Engineer: The target is ribose 1,5-bisphosphate phosphokinase PhnN.

Target sequence: MTGRLIYLMGPSGSGKDSLLQAAREPLALRGCRIVRRVITRSAEAVGEDAQAVTPAQFDTLERASAFAMSWRANGLCYGIPVQIDEWLAQGYDVLVNGSRGYLAQARRRYPDLLAVLLGVQPEVLRQRLLARGRESPEEIEARLARNAEFAAGLEGPLFQLDNSGELDDTVRALLAWLGGDRACA

Starting binder: MESEKERLEREFRRQIRKIFREAIKAEDPDEIMELFKSVFLLIQMSDSRDSRKISIAILYELLNEN

Predicted starting complex, target first:
Amino acid sequence: MTGRLIYLMGPSGSGKDSLLQAAREPLALRGCRIVRRVITRSAEAVGEDAQAVTPAQFDTLERASAFAMSWRANGLCYGIPVQIDEWLAQGYDVLVNGSRGYLAQARRRYPDLLAVLLGVQPEVLRQRLLARGRESPEEIEARLARNAEFAAGLEGPLFQLDNSGELDDTVRALLAWLGGDRACA
Amino acid sequence: MESEKERLEREFRRQIRKIFREAIKAEDPDEIMELFKSVFLLIQMSDSRDSRKISIAILYELLNEN
């Protein structure tokens, strides 16, 4: 029995890293593993627990076919280790922190993947960004405009996961959605 | 038919062999070090105890080729 691939997407500011941190243990208890991404640089900074590599190391690994999925975005390279194929074959569900732009390619390799779009209502997101104080009002409005367009062009089935409320509620909603099928729940 | 575990192990062996052959041929110590770092990364990503054993066996085999 093959596990399910959950392909999580979300614009900047949707709380994706916080969700993954909060959901990691509950997901593991249900037989779902969050795969650690391989990223060229900067991934050591804030939020995501990723394997940082140099561009040369990434190129070597990519040439050696070490990644099930790989893409470029924002001047960086992202790789998902082929290890996920073993986890899926063993019956574990696997959650991937994925890219909107790579979804079509991911579906060619994993036709049955479950796409999830994490979102926050625009006004809620605005207030969260203002409270953080790291961005000017102009930068915040630009981000809101980009986020409003994030879902544009996505094709195929999509589960929309709302992160406008408490983080724990979002985690429970994700687990409930996954538990509705075959996972140990 | 080959299981997914067997397929991934076969590909891992091929990947490790390729990198080690490059490392054995390289003359620049910095290049050699980067290639070994890539092997460690590949072992870490495989998340399998067998990967370490397989890698050591392959290196030994390659160093004993005439």

Analyst: All structures and binding outcomes here are predictions drawn from modeled interfaces, not measurements.

Engineer: The first candidate swaps the binder's K to E at position 18, in helix 1. What happens?

Analyst: Predicted affinity is about the same. The lysine only grazes target R63, and the glutamate grazes R63 and A64 without forming a salt bridge, despite its complementary charge. The starting design remains the running best.

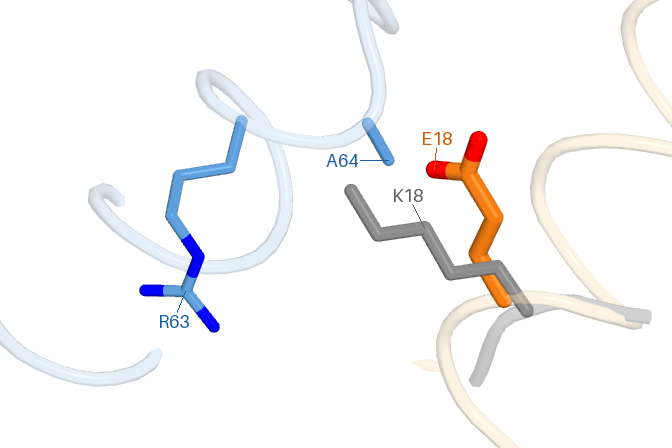
K to E at position 18 near target R63 and A64, with the old side chain gray, the new one orange and target residues blue. Each close-up shows one of several predicted models, with close polar atoms joined by dashes; the text counts only contacts that most of the models share.

Engineer: What about R to Q at position 7, in the same helix?

Analyst: That is expected to be a weaker binder. The arginine forms a salt bridge with target D85, despite lying near the positive R109. Neutral glutamine cannot supply that charge pairing, a plausible cause, though its placement is too uncertain to read new contacts.

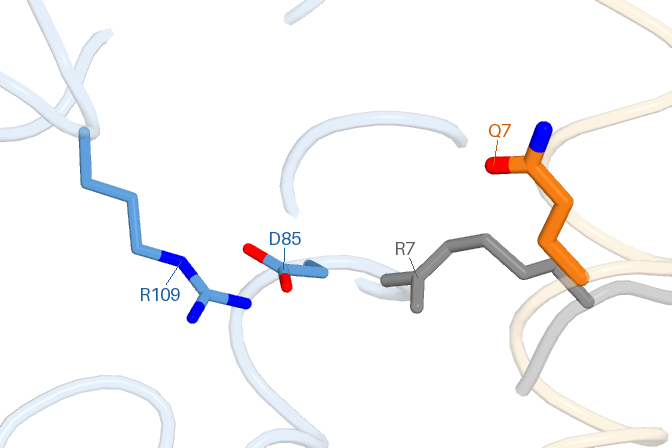
R to Q at position 7, with target D85 and R109.

Engineer: And E to I at position 4 with L to R at position 8?

Analyst: Computed binding holds level. Isoleucine removes a negative charge beside target D85 and rests against E86 and A89. Arginine keeps the leucine's contact with target E86 but loses V82 and D85, and the binder's R7 salt bridge disappears. Gains and losses may cancel.

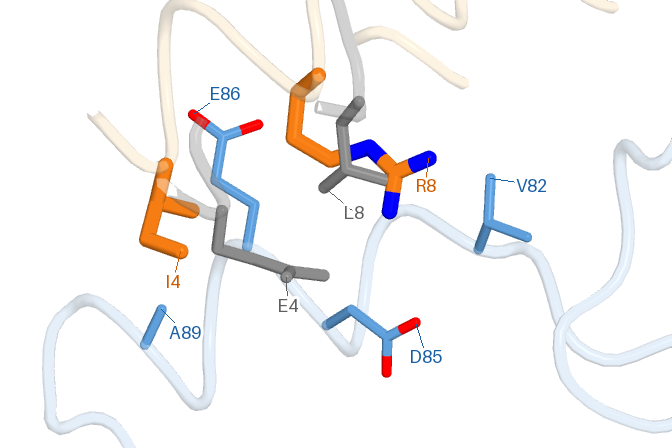
E to I at position 4 and L to R at position 8, with target V82, D85, E86 and A89.

Engineer: Over in helix 2, how does Q to E at position 44 fare?

Analyst: It makes no real difference to predicted affinity. Both side chains just brush target Q51, so the new charge seems to have little to act on.

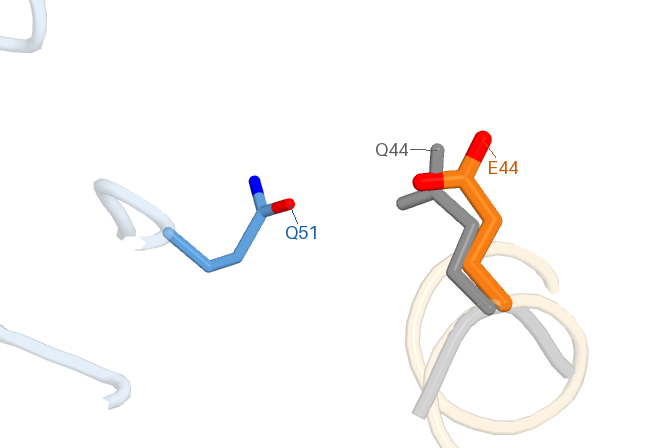
Q to E at position 44, beside target Q51.

Engineer: Next come K to Y at position 18 and L to I at position 41, in helix 2.

Analyst: This candidate is predicted to bind more tightly and becomes the running best, carrying both swaps forward. Tyrosine lies against target R63 and A64 and hydrogen bonds to R63, which loses its salt bridge to binder E22. Isoleucine keeps the leucine's contacts with target V53, Q57 and L61 but leaves Q51. Binder E34 also gains a hydrogen bond to target T54. This pairing alone cannot show which swap matters.

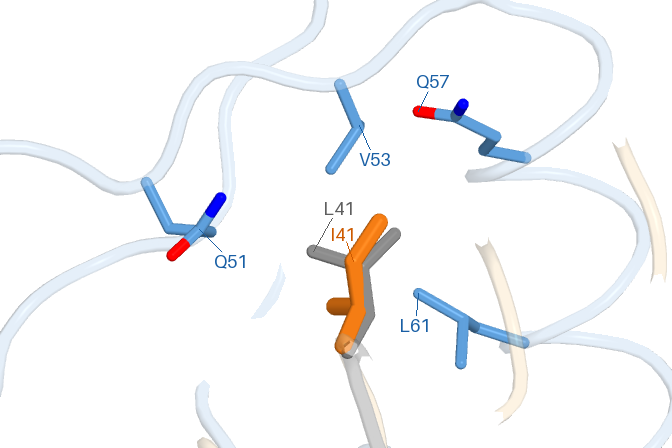
L to I at position 41, with target Q51, V53, Q57 and L61.

Engineer: What does M to S at position 1 do?

Analyst: Computed binding stays put. The methionine at the binder's tip has no lasting contact, and serine only skims target A89.

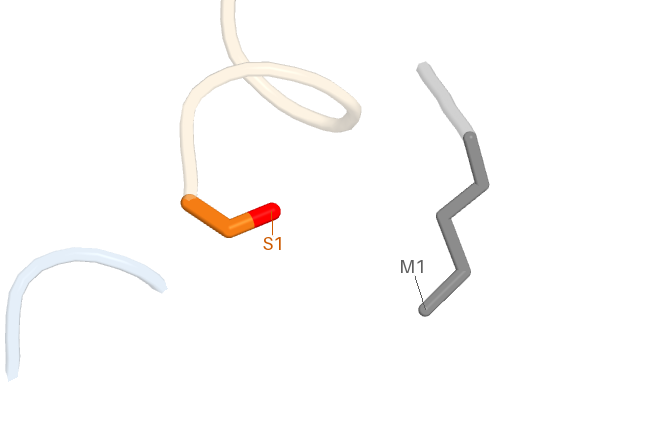
M to S at position 1, with the old binder overlaid on the new pose and no target residue near enough to draw.

Engineer: How about K to R at position 37 with I to M at position 41, both in helix 2?

Analyst: Predicted affinity is far lower, and the candidate has no reliable placement. The lysine only grazed target Q57, whereas the isoleucine sat against V53, Q57 and L61. Long, flexible methionine may fit that patch poorly, but the two swaps are not separated here.

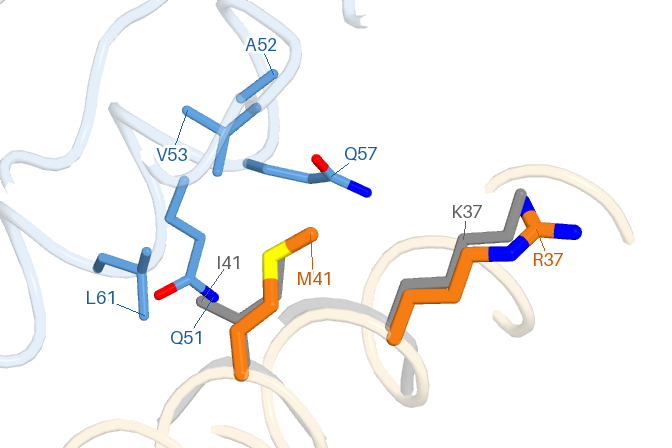
I to M at position 41 and K to R at position 37, with target V53, Q57 and L61.

Engineer: Suppose we swap Y to A at position 18.

Analyst: The candidate is predicted to bind about as tightly. The ring's contacts with target R63 and A64 vanish, while binder E22 regains its salt bridge to R63. That may compensate, but the result also hints that I41 supplied the earlier gain. The running best keeps Y18.

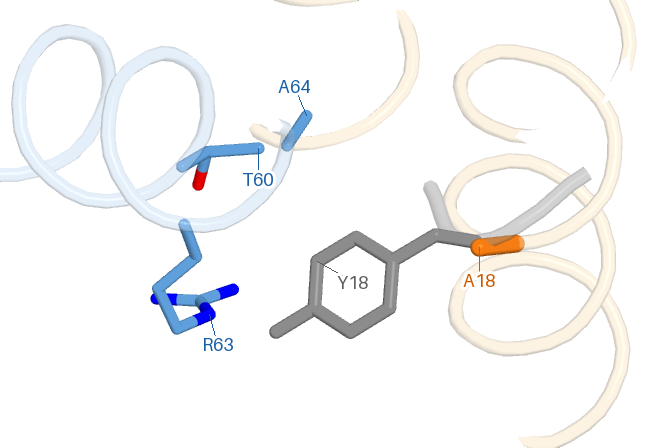
Y to A at position 18, with target T60, R63 and A64.

Engineer: And E to R at position 4, near the start of helix 1?

Analyst: That swap is expected to hurt. A positive charge looks suited to target D85, yet the arginine contacts only A89. Binder R7 loses its salt bridge to D85, and binder L8 comes away from target V82, so the long side chain may unsettle its neighbors.

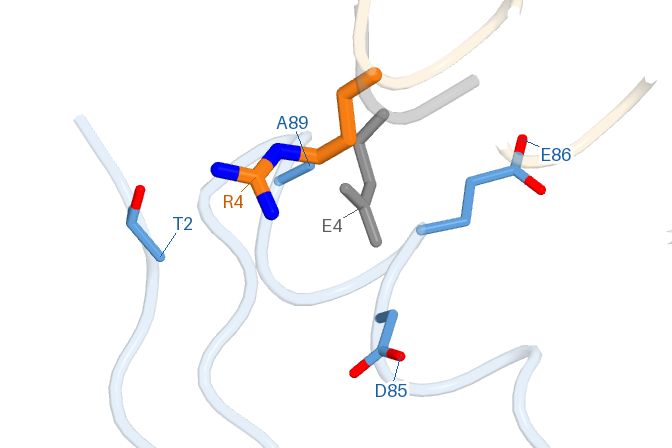
E to R at position 4, with target D85, E86 and A89.

Engineer: What follows from S to L at position 46, at the end of helix 2?

Analyst: Computed binding goes down. Leucine, like serine, hardly reaches target Q83, so its hydrophobic bulk finds no new partner. Binder E34 loses its hydrogen bond to target T54, but the contacts offer no clear explanation.

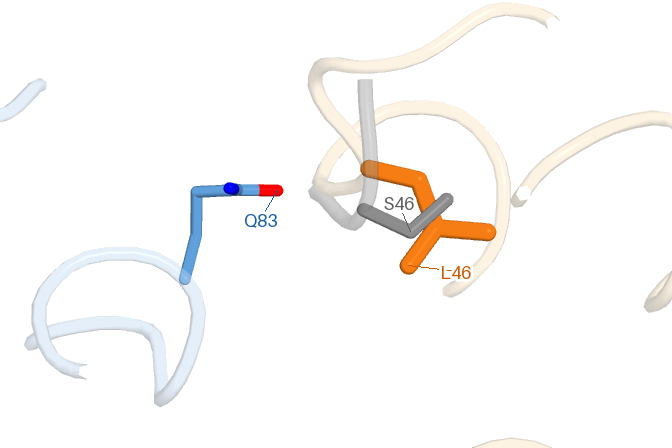
S to L at position 46, beside target Q83.

Engineer: Now K to R at position 37 with M to I at position 45, also in helix 2?

Analyst: Predicted affinity is essentially unchanged. Arginine skims target Q57 as lysine did. Isoleucine keeps the methionine's contact with target P81 and trades A66 and F67 for V38, still a nonpolar setting. Since R37 is tolerated here, M41 becomes the likelier cause of the earlier large drop.

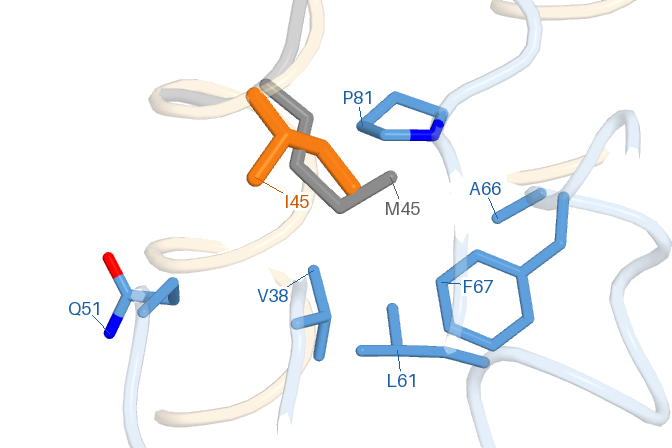
M to I at position 45, with target V38, A66, F67 and P81.

Engineer: Back in helix 1, what about R to Q at position 14?

Analyst: It is expected to neither help nor hurt. The arginine's hydrogen bond to the backbone of target A64 goes, and glutamine finds no steady partner, so that bond appears dispensable.

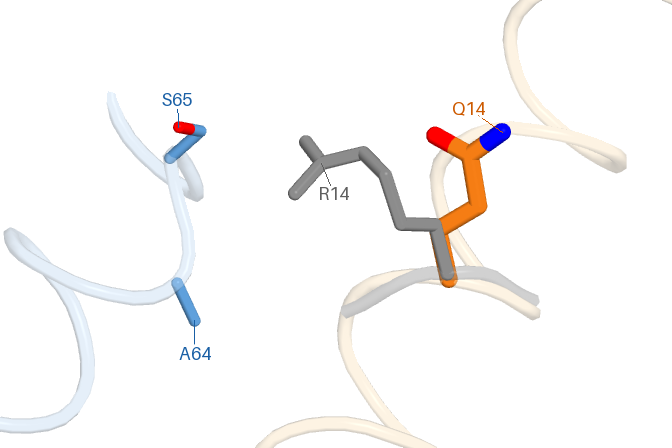
R to Q at position 14, with target A64 and S65.

Engineer: The next candidate has E to R at position 34, in helix 2, and I to F at position 41.

Analyst: It is predicted to bind far more weakly, with no trustworthy placement on the target. The glutamate had hydrogen bonded to target T54 and Q57, and the isoleucine had fitted against V53, Q57 and L61. A phenyl ring may be too bulky there, though the charge reversal could also be responsible.

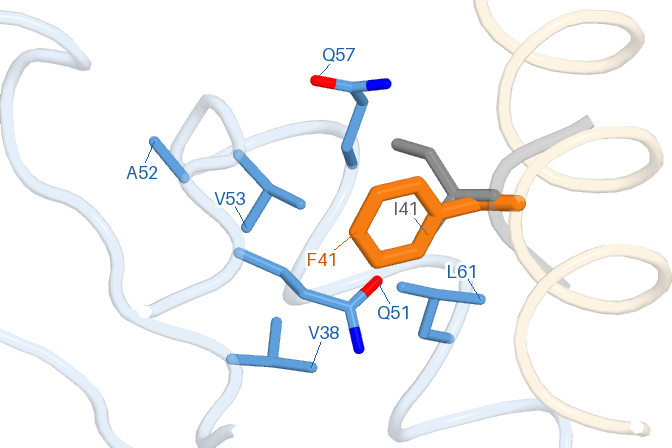
I to F at position 41, with target V53, Q57 and L61.

Engineer: How does L to I at position 8 compare?

Analyst: Computed binding is much the same. Isoleucine retains target V82 and D85 and lets go of E86, so either hydrophobic shape seems to serve. Binder E34 loses its bond to target T54 here too, which argues against that loss explaining the result with L46.

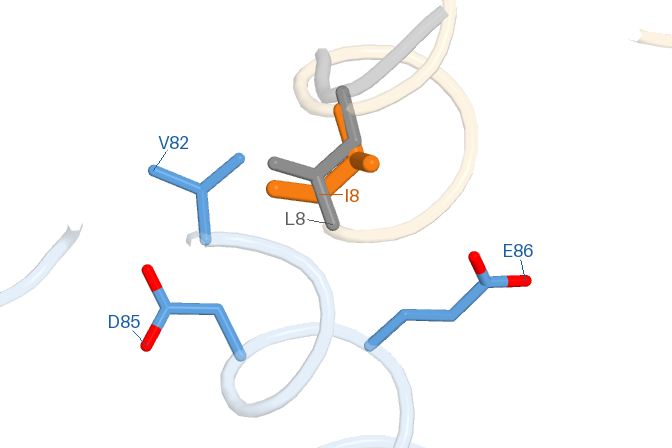
L to I at position 8, with target V82, D85 and E86.

Engineer: And S to T at position 38, midway along helix 2, with M to Y at position 45?

Analyst: The pair is expected to make a weaker binder. Threonine keeps target T60 and adds L61. Tyrosine keeps target P81 but leaves A66 and F67 for R36, V38 and Q51, hydrogen bonding to the R36 backbone. Meanwhile, binder L8 loses target V82 and binder I41 loses target V53. The added bulk may disturb existing hydrophobic contacts, though neither swap can be singled out.

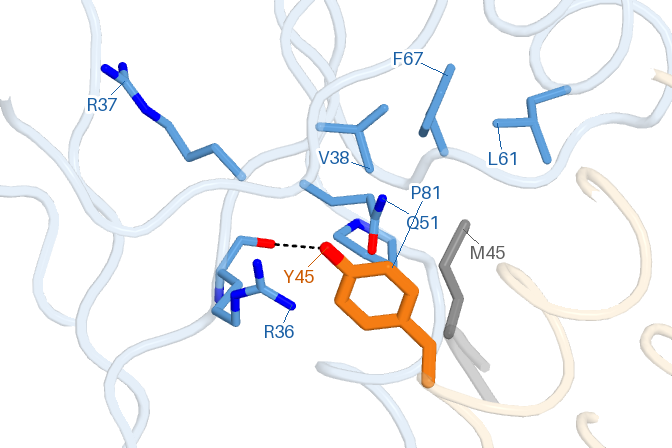
M to Y at position 45, with target R36, V38, Q51, F67 and P81.

Engineer: What if E to R at position 4 comes with E to M at position 34?

Analyst: Predicted affinity roughly matches the running best. Arginine again contacts only target A89, and the R7 salt bridge again breaks. Methionine replaces hydrogen bonds to target T54 and Q57 with packing against A56 and Q57. Since R4 alone lowers computed binding, M34 appears to offset it.

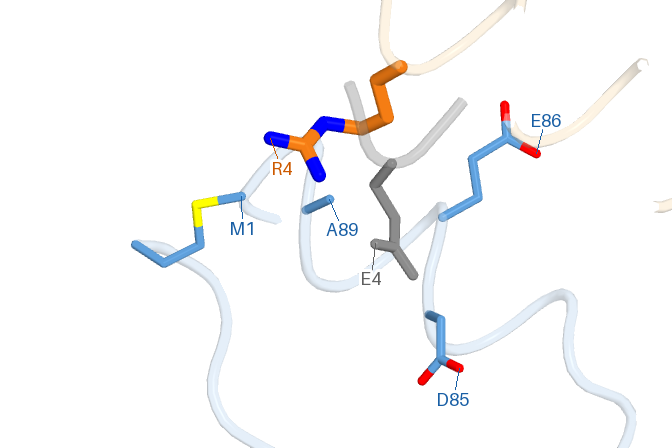
E to R at position 4, with target D85, E86 and A89.

Engineer: What about Q to G at position 15, within helix 1?

Analyst: Computed binding goes up sharply, and G15 joins the running best. The glutamine lay against target A64 and A66 and hydrogen bonded to the S65 backbone, while glycine merely grazes A64. However, binder L42 now reaches target A66 and binder M45 reaches target V38, although the I41 contact with Q57 and the L42 contact with L61 lapse. Glycine usually destabilizes helices, but removing the side chain may let the binder settle better here.

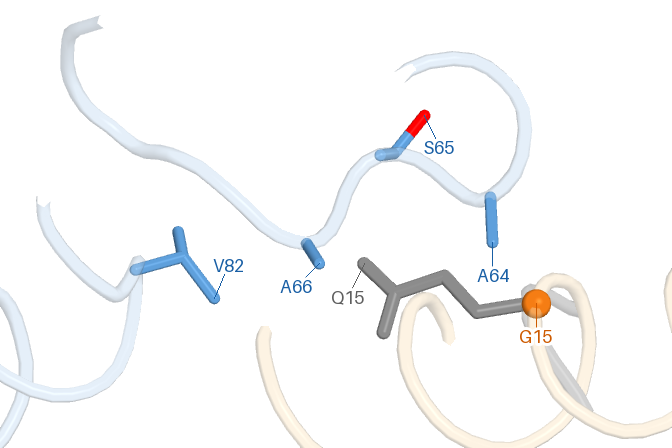
Q to G at position 15, with target A64, S65 and A66.

Engineer: And E to V at position 4?

Analyst: Predicted affinity is higher, so V4 is carried forward too. The glutamate touched target A89 while holding its negative charge near D85. Valine nestles against both, and binder L42 regains target L61. Relief of repulsion with a compact side chain is a plausible reason. Isoleucine also removed that charge without a gain, but it came paired with R8.

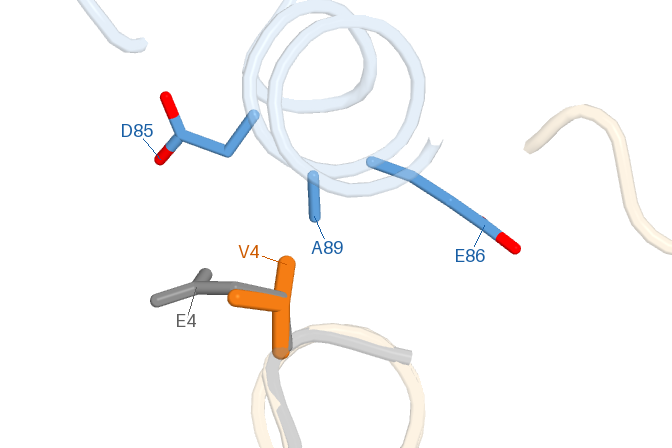
E to V at position 4, with target D85, E86 and A89.

Engineer: Which design comes out best overall?

Analyst: That last candidate, which carries V4, G15, Y18 and I41. It has a confidently modeled interface and is predicted to bind far more tightly than the start.

Final binder: MESVKERLEREFRRGIRYIFREAIKAEDPDEIMELFKSVFILIQMSDSRDSRKISIAILYELLNEN

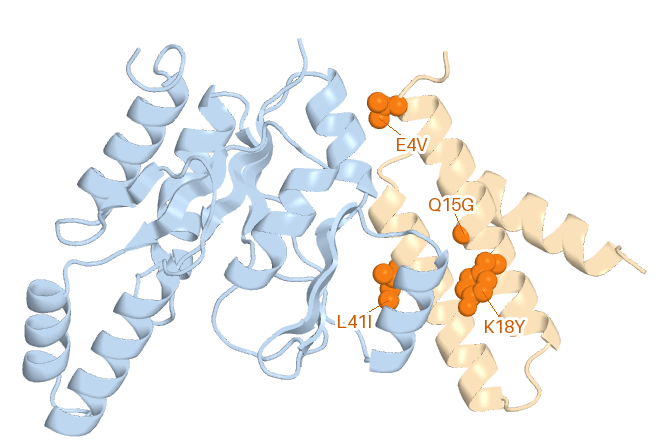
The final complex, with the target pale blue, the binder pale orange and side chains that differ from the start as orange spheres.

Engineer: So what does this target want from a binder?

Analyst: On helix 2, the predictions favor aliphatic side chains: I41 against target V53 and L61, L42 against L61 and A66, and methionine or perhaps isoleucine at 45 against V38 and P81. Binder S38 and I19 cover target T60, and E34 hydrogen bonds to target Q57, though methionine appears workable there.

On helix 1, they favor compact, uncharged valine at 4, arginine at 7 to pair with target D85, leucine or isoleucine at 8 against target V82, and glycine at 15 facing target A64. Binder positions 1, 14, 18, 37 and 44 seem tolerant of the swaps tried.

The predictions argue against arginine alone at 4, glutamine at 7 and leucine at 46. Methionine or phenylalanine at 41, and T38 with Y45, also look best avoided, though that evidence comes only from paired swaps.